# Fitting a helical minibinder to a BMC domain protein

How do you cover a surface that is greasy in some places and polar right next door? This site on a BMC domain protein from Megasphaera mixes hydrophobic side chains with acidic ones and with glycine-containing loops. A binder has to bury the first while finding partners for the polar groups or leaving them access to water.

The target sequence: MGKALGLIEVIGFSTAVEVADAMIKSADVILIGVEITKGNGFVTIKVSGDVGAVNAAVETGKAVADLFGKFISADSIARPHEAMHYVFIEKEKK

The starting binder, 65 residues long: PLSSFDQLVLIFIQEAINYLKNMEEDKYEEFLEFLDDFDDLEDLSDEVKQAIKEIKRRAKEIKNQ

Here is the predicted structure of the unmutated complex.
């Protein structure tokens, strides 16, 4: 049973909140994490769910971020490699 | 009870708190400017608005030590 991982990076907290809200409402995904890039105002949103749901969420998030002109990048990983799974599962040191 | 949007904003607030705890001292002014970005959000409950104000206040206290 593999869960896909979706990542969207945007500029600003308010954009990130709007993007995350749209992603969760448009597809059956859960928010698994948020990361603030050091000092630049970049925020990465991390969601998880089935491959189709993650792909739909990422498309929606990109469209929303583009409307604000704040989109930086997006990616989806259908079946993360074991090494990537280890990194994502451990989460940041905190 | 908090709306789903309020709950989402609280998740971002928690990450901002974590970032503040690990932030280099010379980044406080820049971070305070990013926190002002939350003021642009509409439909926030008073509870969430107060949480944002508290984070700003604590960041300023750390800077002024």
């Amino acid at each position: 049973m593999g869960k896909a991982l979706g990542l969207i990076e945007v500029i600003g907290f308010s954009t990130a909140v709007e993007v995350a809200d749209a992603m969760i409402k448009s597809a059956d995904v859960i928010l698994i994490g948020v990361e603030i890039t050091k000092g630049n105002g970049f925020v990465t949103i991390k969601v998880s769910g089935d491959v189709g749901a993650v792909n739909a969420a990422v498309e929606t998030g990109k469209a929303v971020a583009d409307l604000f002109g704040k989109f930086i990048s997006a990616d989806s990983i259908a079946r993360p490699h074991e090494a990537m799974h280890y990194v994502f599962i451990e989460k940041e040191k905190k | 009870p908090l709306s789903s949007f309020d709950q989402l904003v609280l998740i971002f607030i928690q990450e901002a708190i974590n970032y503040l705890k690990n932030m280099e001292e010379d980044k406080y002014e820049e971070f305070l400017e990013f926190l002002d970005d939350f003021d642009d959000l509409e439909d926030l409950s008073d509870e969430v608005k107060q949480a944002i104000k508290e984070i700003k206040r604590r960041a300023k206290e750390i800077k002024n030590q």

At the start, the binder's first helix lies across the target helix bearing Val17 and Asp21 and the strand bearing Leu31 and Val34. Its second helix meets target Phe13, Ser14 and the loop from Gly39 to Gly41.

All structures and binding outcomes here are computed predictions, not laboratory measurements. Each variant is made from, and compared with, the best design so far, called the current lead.

## Y19M+D37N

The predicted verdict on Y19M+D37N is an impaired binder. In the starting design, Tyr19 on the first helix touches target Ile36 and Lys38 and hydrogen-bonds to the backbone of Gly39. Binder Asp37, on the second helix, bonds to target Phe13 and Ser14. The variant cannot be placed reliably on the target, and either replacement could be responsible.

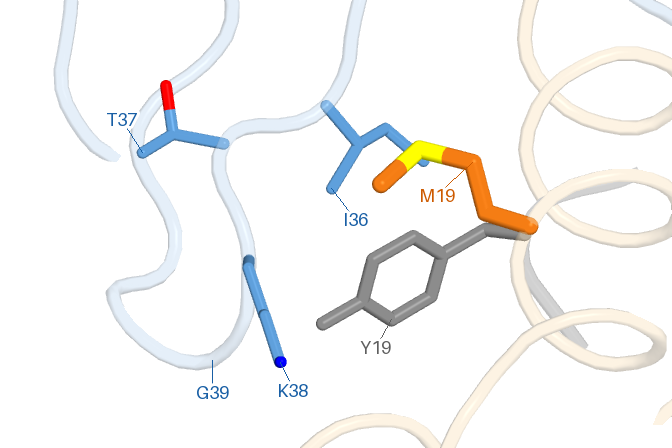
Y19M laid onto the earlier design's pose near target Ile36, Lys38 and Gly39, with the old side chain gray, the new one orange and target residues blue. Throughout, dashed lines are the polar contacts of just the one model drawn; the text counts only contacts that most of the models share.

## D37N

With D37N alone in place, the binder is predicted to underperform the current lead, again with no dependable binding position. Asparagine is nearly the same shape as aspartate, but it is neutral and trades an acceptor oxygen for a donor group. The backbone of target Phe13 and Ser14, along with the serine hydroxyl, probably suits a carboxylate better. The starting design stays.

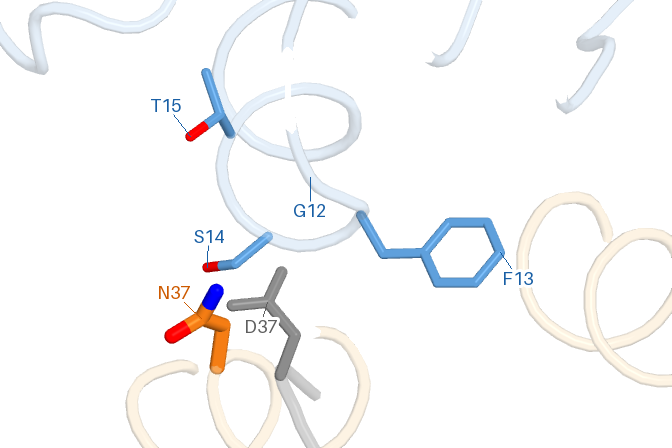
D37N beside target Gly12, Phe13, Ser14 and Thr15.

## F5K+F12I

Variant F5K+F12I has higher predicted affinity than the current lead, and both first-helix replacements carry forward. Binder Lys5 keeps the old ring's contacts with target Val17 and Asp21 and adds a salt bridge to Glu18. A hydrocarbon stem with a positive tip plausibly suits this boundary between greasy and acidic surface.

Binder Ile12 retains target Ala16, Val17 and Val34, gives up Ala20 and Val43, and reaches Phe13. Elsewhere, binder Ser4 gains a hydrogen bond to target Asp21, while binder Ala16 and Glu30 lose touch with target Phe13 and Gly39, respectively. Neither replacement can take sole credit.

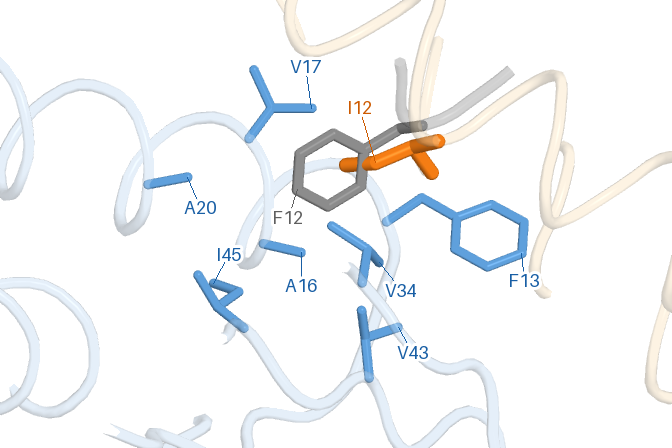
F12I among target Phe13, Ala16, Val17, Ala20, Val34 and Val43.

## I12F+F34E

The expected effect of I12F+F34E is weaker binding, so neither is kept. The restored binder Phe12 touches target Ala16, Val17 and Val34 but misses Phe13. On the second helix, Glu34 stays against target Phe13 and Gly41, loses Asn40, and hydrogen-bonds to the Gly41 backbone. A new bond evidently does not guarantee a net gain.

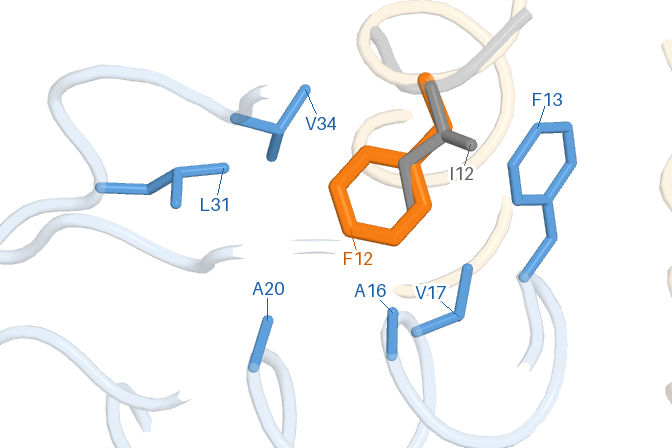
I12F near target Phe13, Ala16, Val17 and Val34.

## F34D

On its own, F34D looks like an improvement in predicted binding and becomes the current lead. Binder Asp34 still touches target Phe13 and Gly41, lets go of Asn40, and accepts a hydrogen bond from the Gly41 backbone. Meanwhile, binder Ile12 loses target Ala16 and Val17. The gain may reflect the removal of a bulky, rigid ring from beside the loop as much as the new bond.

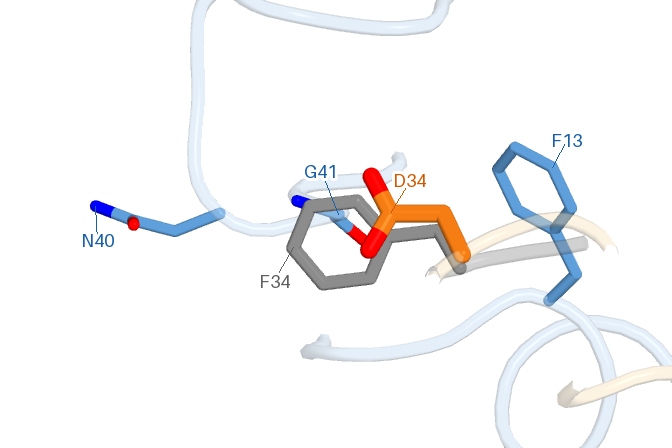
F34D beside target Phe13, Asn40 and Gly41.

## K5H+A16Y

For K5H+A16Y, the computed verdict is a severely impaired binder. No reliable complex emerges, so only the old contacts offer clues. Histidine is shorter than lysine and mostly neutral, making it a poor substitute in the salt bridge to target Glu18. Binder Ala16 only grazes target Ile36, and a tyrosine there may disturb how the first helix sits.

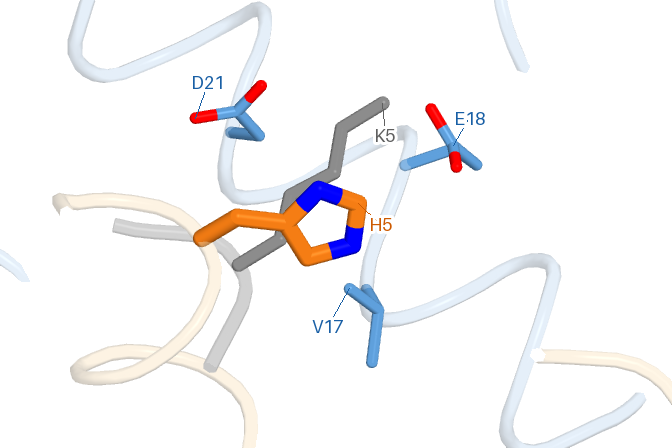
K5H near target Val17, Glu18 and Asp21.

## E15G+L41V

With E15G+L41V in place, the binder is predicted to fall far short of the current lead. Binder Glu15 lies along target Val34, Glu35 and Ile36, whereas glycine hardly reaches Ile36 and tends to loosen helices. In the loop after the second helix, Val41 keeps target Ser14 and Val17 but loses Glu18.

Binder Asp34 also loses its bond to target Gly41, and binder Leu8 leaves target Val17. New hydrophobic contacts from binder Ile12 and Ala16 apparently do not compensate.

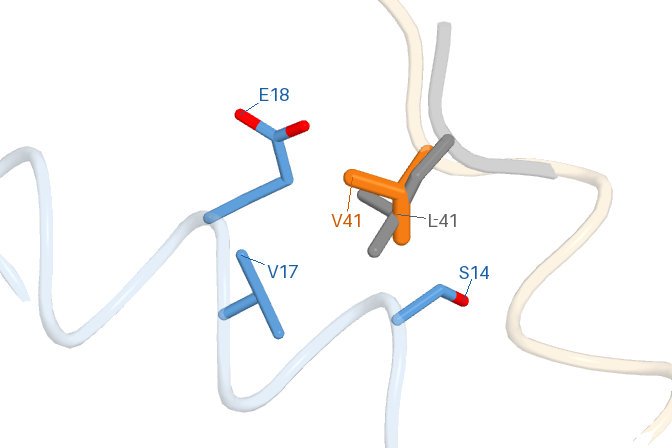
L41V beside target Ser14, Val17 and Glu18.

## S4Q+L8Y

Variant S4Q+L8Y has lower modelled affinity than the current lead. Binder Tyr8 keeps leucine's contacts with target Val17, Ala20 and Asp21 and extends to Ile24 and Leu31. A turn earlier, Gln4 loses serine's hydrogen bond to target Asp21, although the backbone of binder Asp37 gains one to target Ser14. The lost bond or the bulkier ring could outweigh the wider coverage.

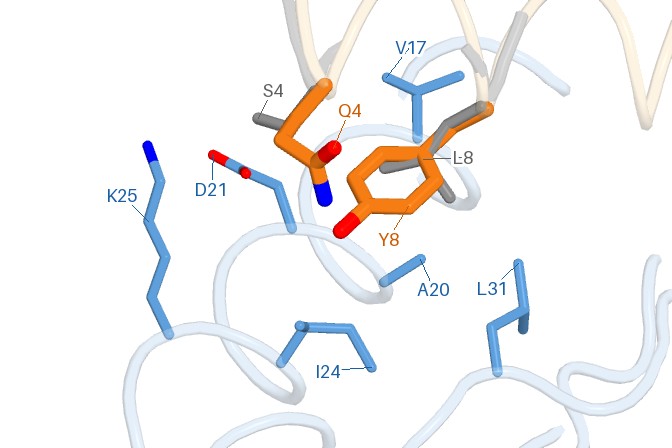
L8Y and S4Q near target Val17, Ala20, Asp21, Ile24 and Leu31.

## I11V+E30T

Honestly, I11V+E30T looks like a wash in the prediction, and the current lead stays. Binder Val11 keeps target Val34 but no longer reaches Leu31. On the second helix, Glu30 rests against target Gly39 and Asn40, while threonine only brushes Asn40. Both positions seem to tolerate some trimming.

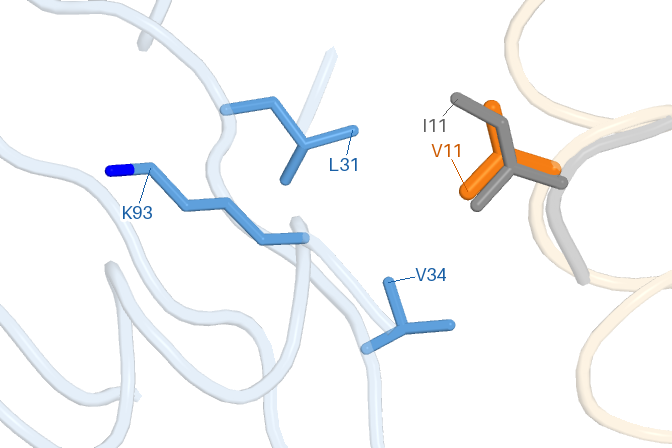
I11V near target Leu31, Val34 and Lys93.

## K5D+E15N

K5D+E15N comes out as a much poorer binder in the prediction, with no trustworthy placement on the target. Binder Asp5 would put a negative charge beside target Glu18 and Asp21, probably turning attraction into repulsion. Binder Asn15 may be too short to follow target Val34, Glu35 and Ile36 as glutamate does. Their separate costs are unknown.

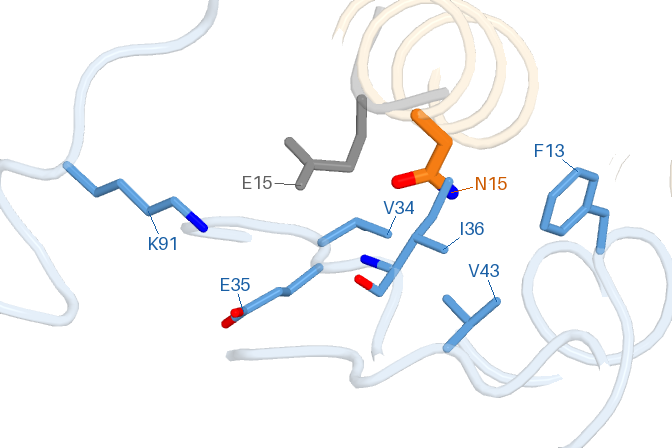
E15N laid onto the earlier design's pose near target Val34, Glu35 and Ile36.

## K5H+E15W

With K5H+E15W in place, the binder is expected to trail the current lead by a wide margin. Its position on the target is again uncertain. Histidine likely forfeits the salt bridge to target Glu18, while tryptophan puts a large ring where flexible binder Glu15 lies along target Val34 to Ile36. Either could upset the fit.

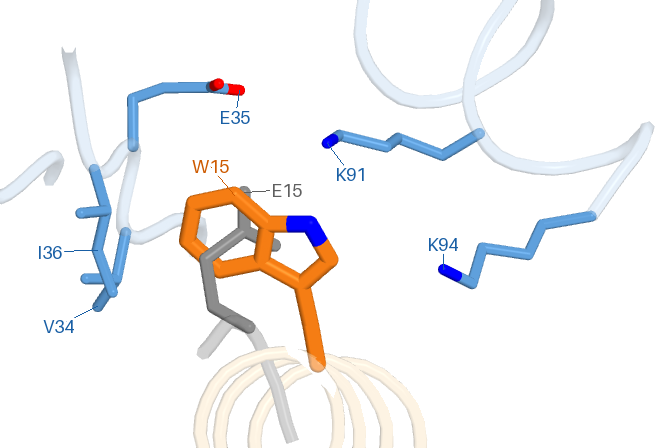
E15W near target Val34, Glu35, Ile36, Lys91 and Lys94.

## L8I+D40K

Variant L8I+D40K has higher predicted affinity and becomes the current lead. Binder Ile8 keeps target Val17, Ala20 and Asp21 and adds Leu31, spanning helix and strand without extra bulk. Binder position 40, at the end of the second helix, only skims target Ser14 as either aspartate or lysine. Better packing is a tempting explanation, but the charge reversal could also help near this acidic target helix.

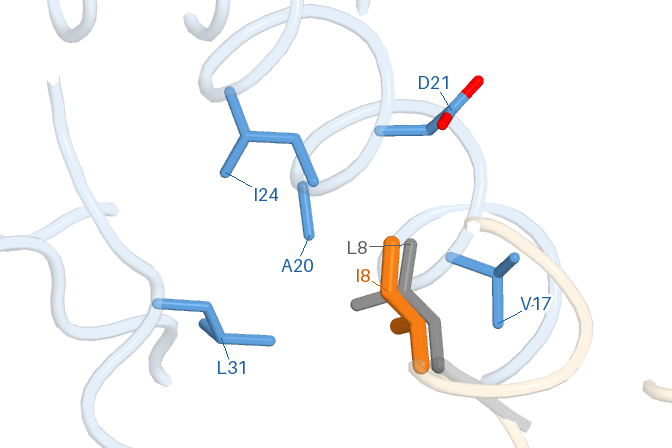
L8I among target Val17, Ala20, Asp21, Ile24 and Leu31.

## I12M+I17K

I12M+I17K is expected to leave binding about as strong as before, and it is not adopted. Binder Met12 adds target Ala16 and Val43 to isoleucine's Phe13 and Val34, while binder Glu15 loses target Val34. Binder position 17 has no lasting target contact in either form. Reaching more of the hydrophobic patch brings no evident benefit in this pairing.

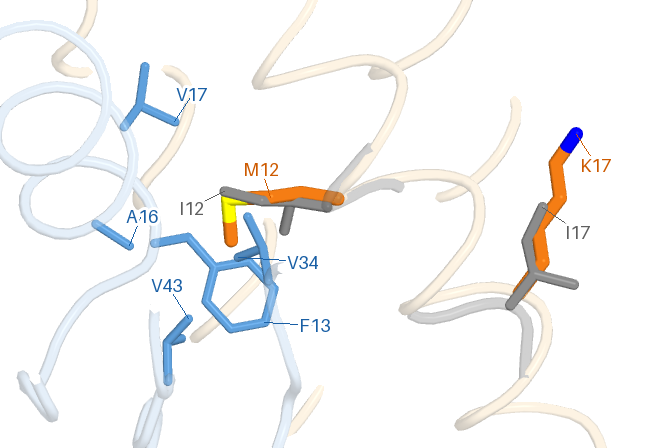
I12M and I17K, with target Phe13, Ala16, Val17, Val34 and Val43.

## A16F+D34V

A16F+D34V looks like a long step backward in modelled binding. Binder Phe16 now presses against target Phe13 and Ile36, but binder Val34 holds only Phe13, losing Gly41 and its backbone bond. Binder Glu15 also leaves target Glu35 and Ile36, and binder Glu30 no longer rests on target Asn40. The new ring may displace its neighbors, or valine may fit the loop poorly.

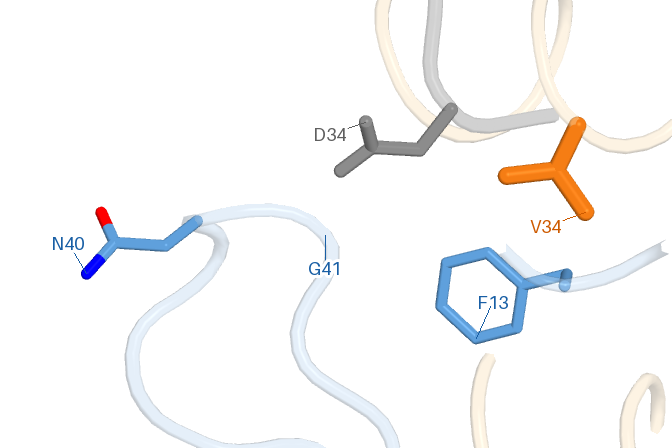
D34V beside target Phe13, Asn40 and Gly41.

## E30T+D34M

The predicted verdict on E30T+D34M is a roughly equivalent binder, so the current lead stands. Binder Thr30 gives up glutamate's contact and backbone bond with target Asn40 and only grazes Gly41. Binder Met34 loses the bond to target Gly41 but still touches both Phe13 and Gly41. This suggests that aspartate's hydrogen bond is dispensable when a flexible side chain covers the same surface.

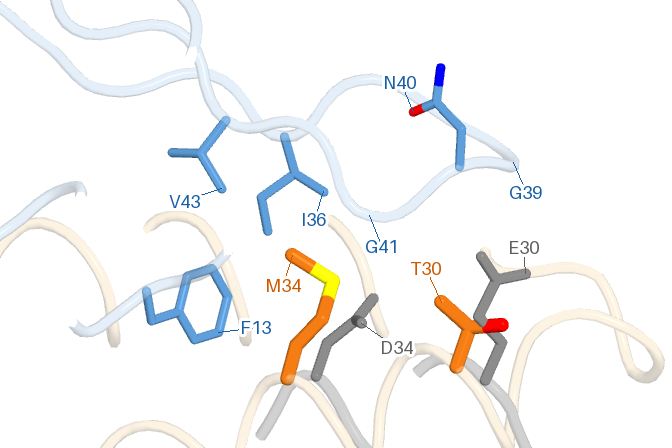
D34M and E30T near target Phe13, Gly39, Asn40 and Gly41.

## I8Y+V9F

With I8Y+V9F in place, predicted binding drops far below that of the current lead, and no convincing complex forms. Binder Ile8 and Val9 both sit against target Val17, with Ile8 also meeting Ala20, Asp21 and Leu31. Adjacent aromatic rings may be too bulky for this close approach between helices.

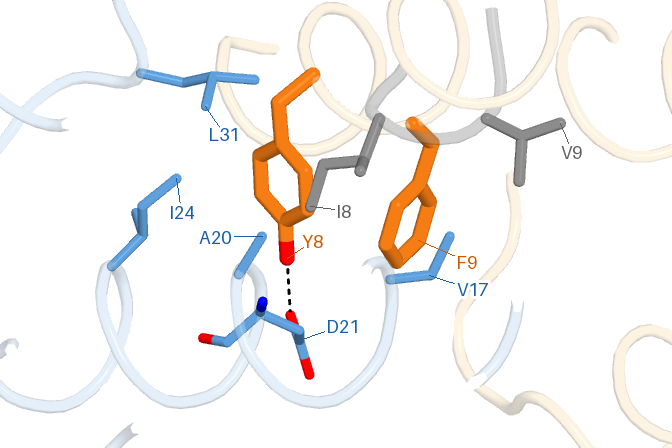
I8Y and V9F near target Val17, Ala20, Asp21, Ile24 and Leu31.

## P1S+Q14E

Variant P1S+Q14E has higher computed affinity, and both replacements carry forward. Neither the binder's first residue nor position 14 on its first helix makes steady contact with the target, before or after. The contacts do not explain this gain.

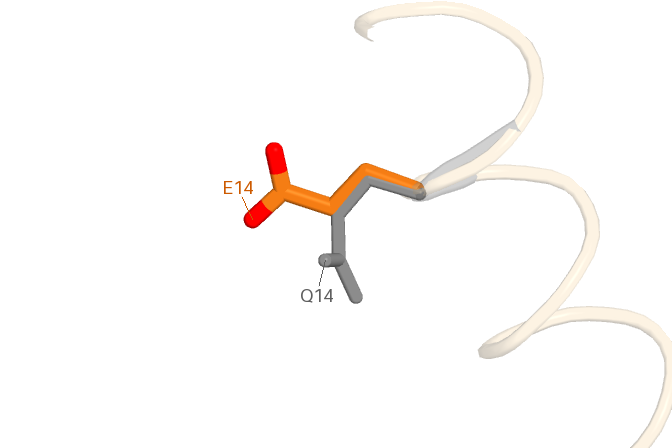
Q14E, with no target residue close enough to be drawn.

## M23L+E30Q

The expected effect of M23L+E30Q is stronger binding, making it the current lead. Binder position 23, in the loop between the first two helices, has no persistent target contact either way. Binder Gln30 still touches target Asn40 but loses the bond to its backbone and the contact with Gly39. Elsewhere, binder Ile11 picks up target Leu31, and binder Tyr19 picks up target Gly39. The benefit may be indirect, through a small shift in how the helices sit.

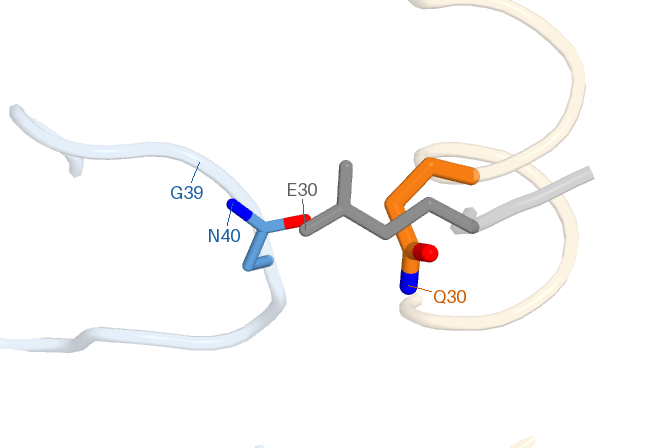
E30Q beside target Gly39 and Asn40.

## I12F+D34A

Frankly, I12F+D34A looks like a major setback in predicted binding, and it is dropped. Binder Phe12 spreads beyond target Phe13 and Val34 to Ala16, Val17, Ile36 and Val43. Binder Ala34 keeps only target Phe13, losing aspartate's contacts and backbone bonds with Asn40 and Gly41.

Binder Glu15 and Tyr19 gain bonds to the target backbone and binder Phe31 meets target Phe13, but binder Ile11 leaves target Leu31 and Val34. The ring may reseat the first helix unfavorably, or alanine may leave the target loop unsupported.

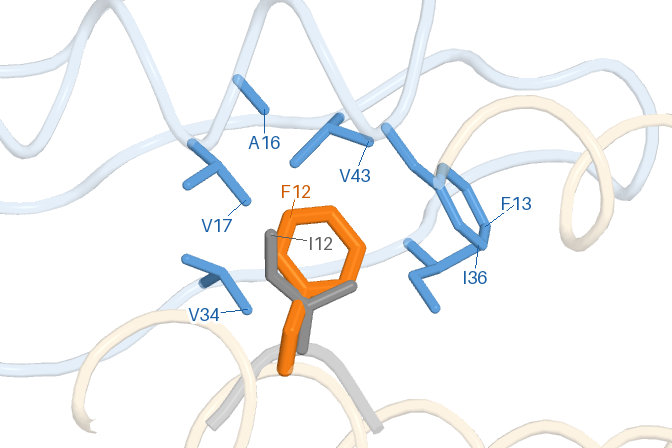
I12F among target Phe13, Ala16, Val17, Val34, Ile36 and Val43.

## The final design

The best design overall is the one reached with M23L+E30Q. It combines P1S+F5K+L8I+F12I+Q14E+M23L+E30Q+F34D+D40K and is predicted to bind far better than the start, with a confidently modelled interface.

Its sequence: SLSSKDQIVLIIIEEAINYLKNLEEDKYEQFLEDLDDFDKLEDLSDEVKQAIKEIKRRAKEIKNQ

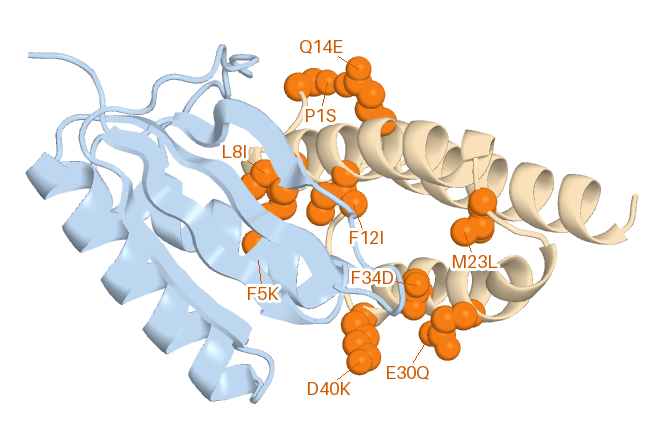
The final complex, with the target pale blue, the binder pale orange and side chains that differ from the start as orange spheres.

## What this target wants from a binder

Along the first helix, the predictions favor medium-sized aliphatic side chains. Binder Ile8, Val9, Ile11 and Ile12 cover the patch formed by target Phe13, Val17, Ala20, Leu31 and Val34, and valine at 11 or methionine at 12 appears tolerable. At the acidic edge, binder Ser4 bonds to target Asp21 and binder Lys5 pairs with target Glu18. Binder Glu15 and Tyr19 supply the reach to cover target Ile36 and its neighbors.

On the second helix, the clearest preference is for Asp37 against target Phe13 and Ser14, where even asparagine fares worse. Binder position 34 does best with a non-aromatic side chain that reaches both target Phe13 and Gly41, with aspartate favored over phenylalanine and methionine a plausible alternative. Binder Leu35 and Phe38 add hydrophobic cover for target Phe13, binder Leu41 meets target Val17, and binder position 30 is fairly forgiving.

The predictions argue against aromatic rings at binder positions 8, 9, 12 and 16, against giving up Lys5 or Glu15, and against valine or alanine at 34, though all these warnings come from paired replacements. They favor a snug fit with well-placed polar groups over simply touching more of the target.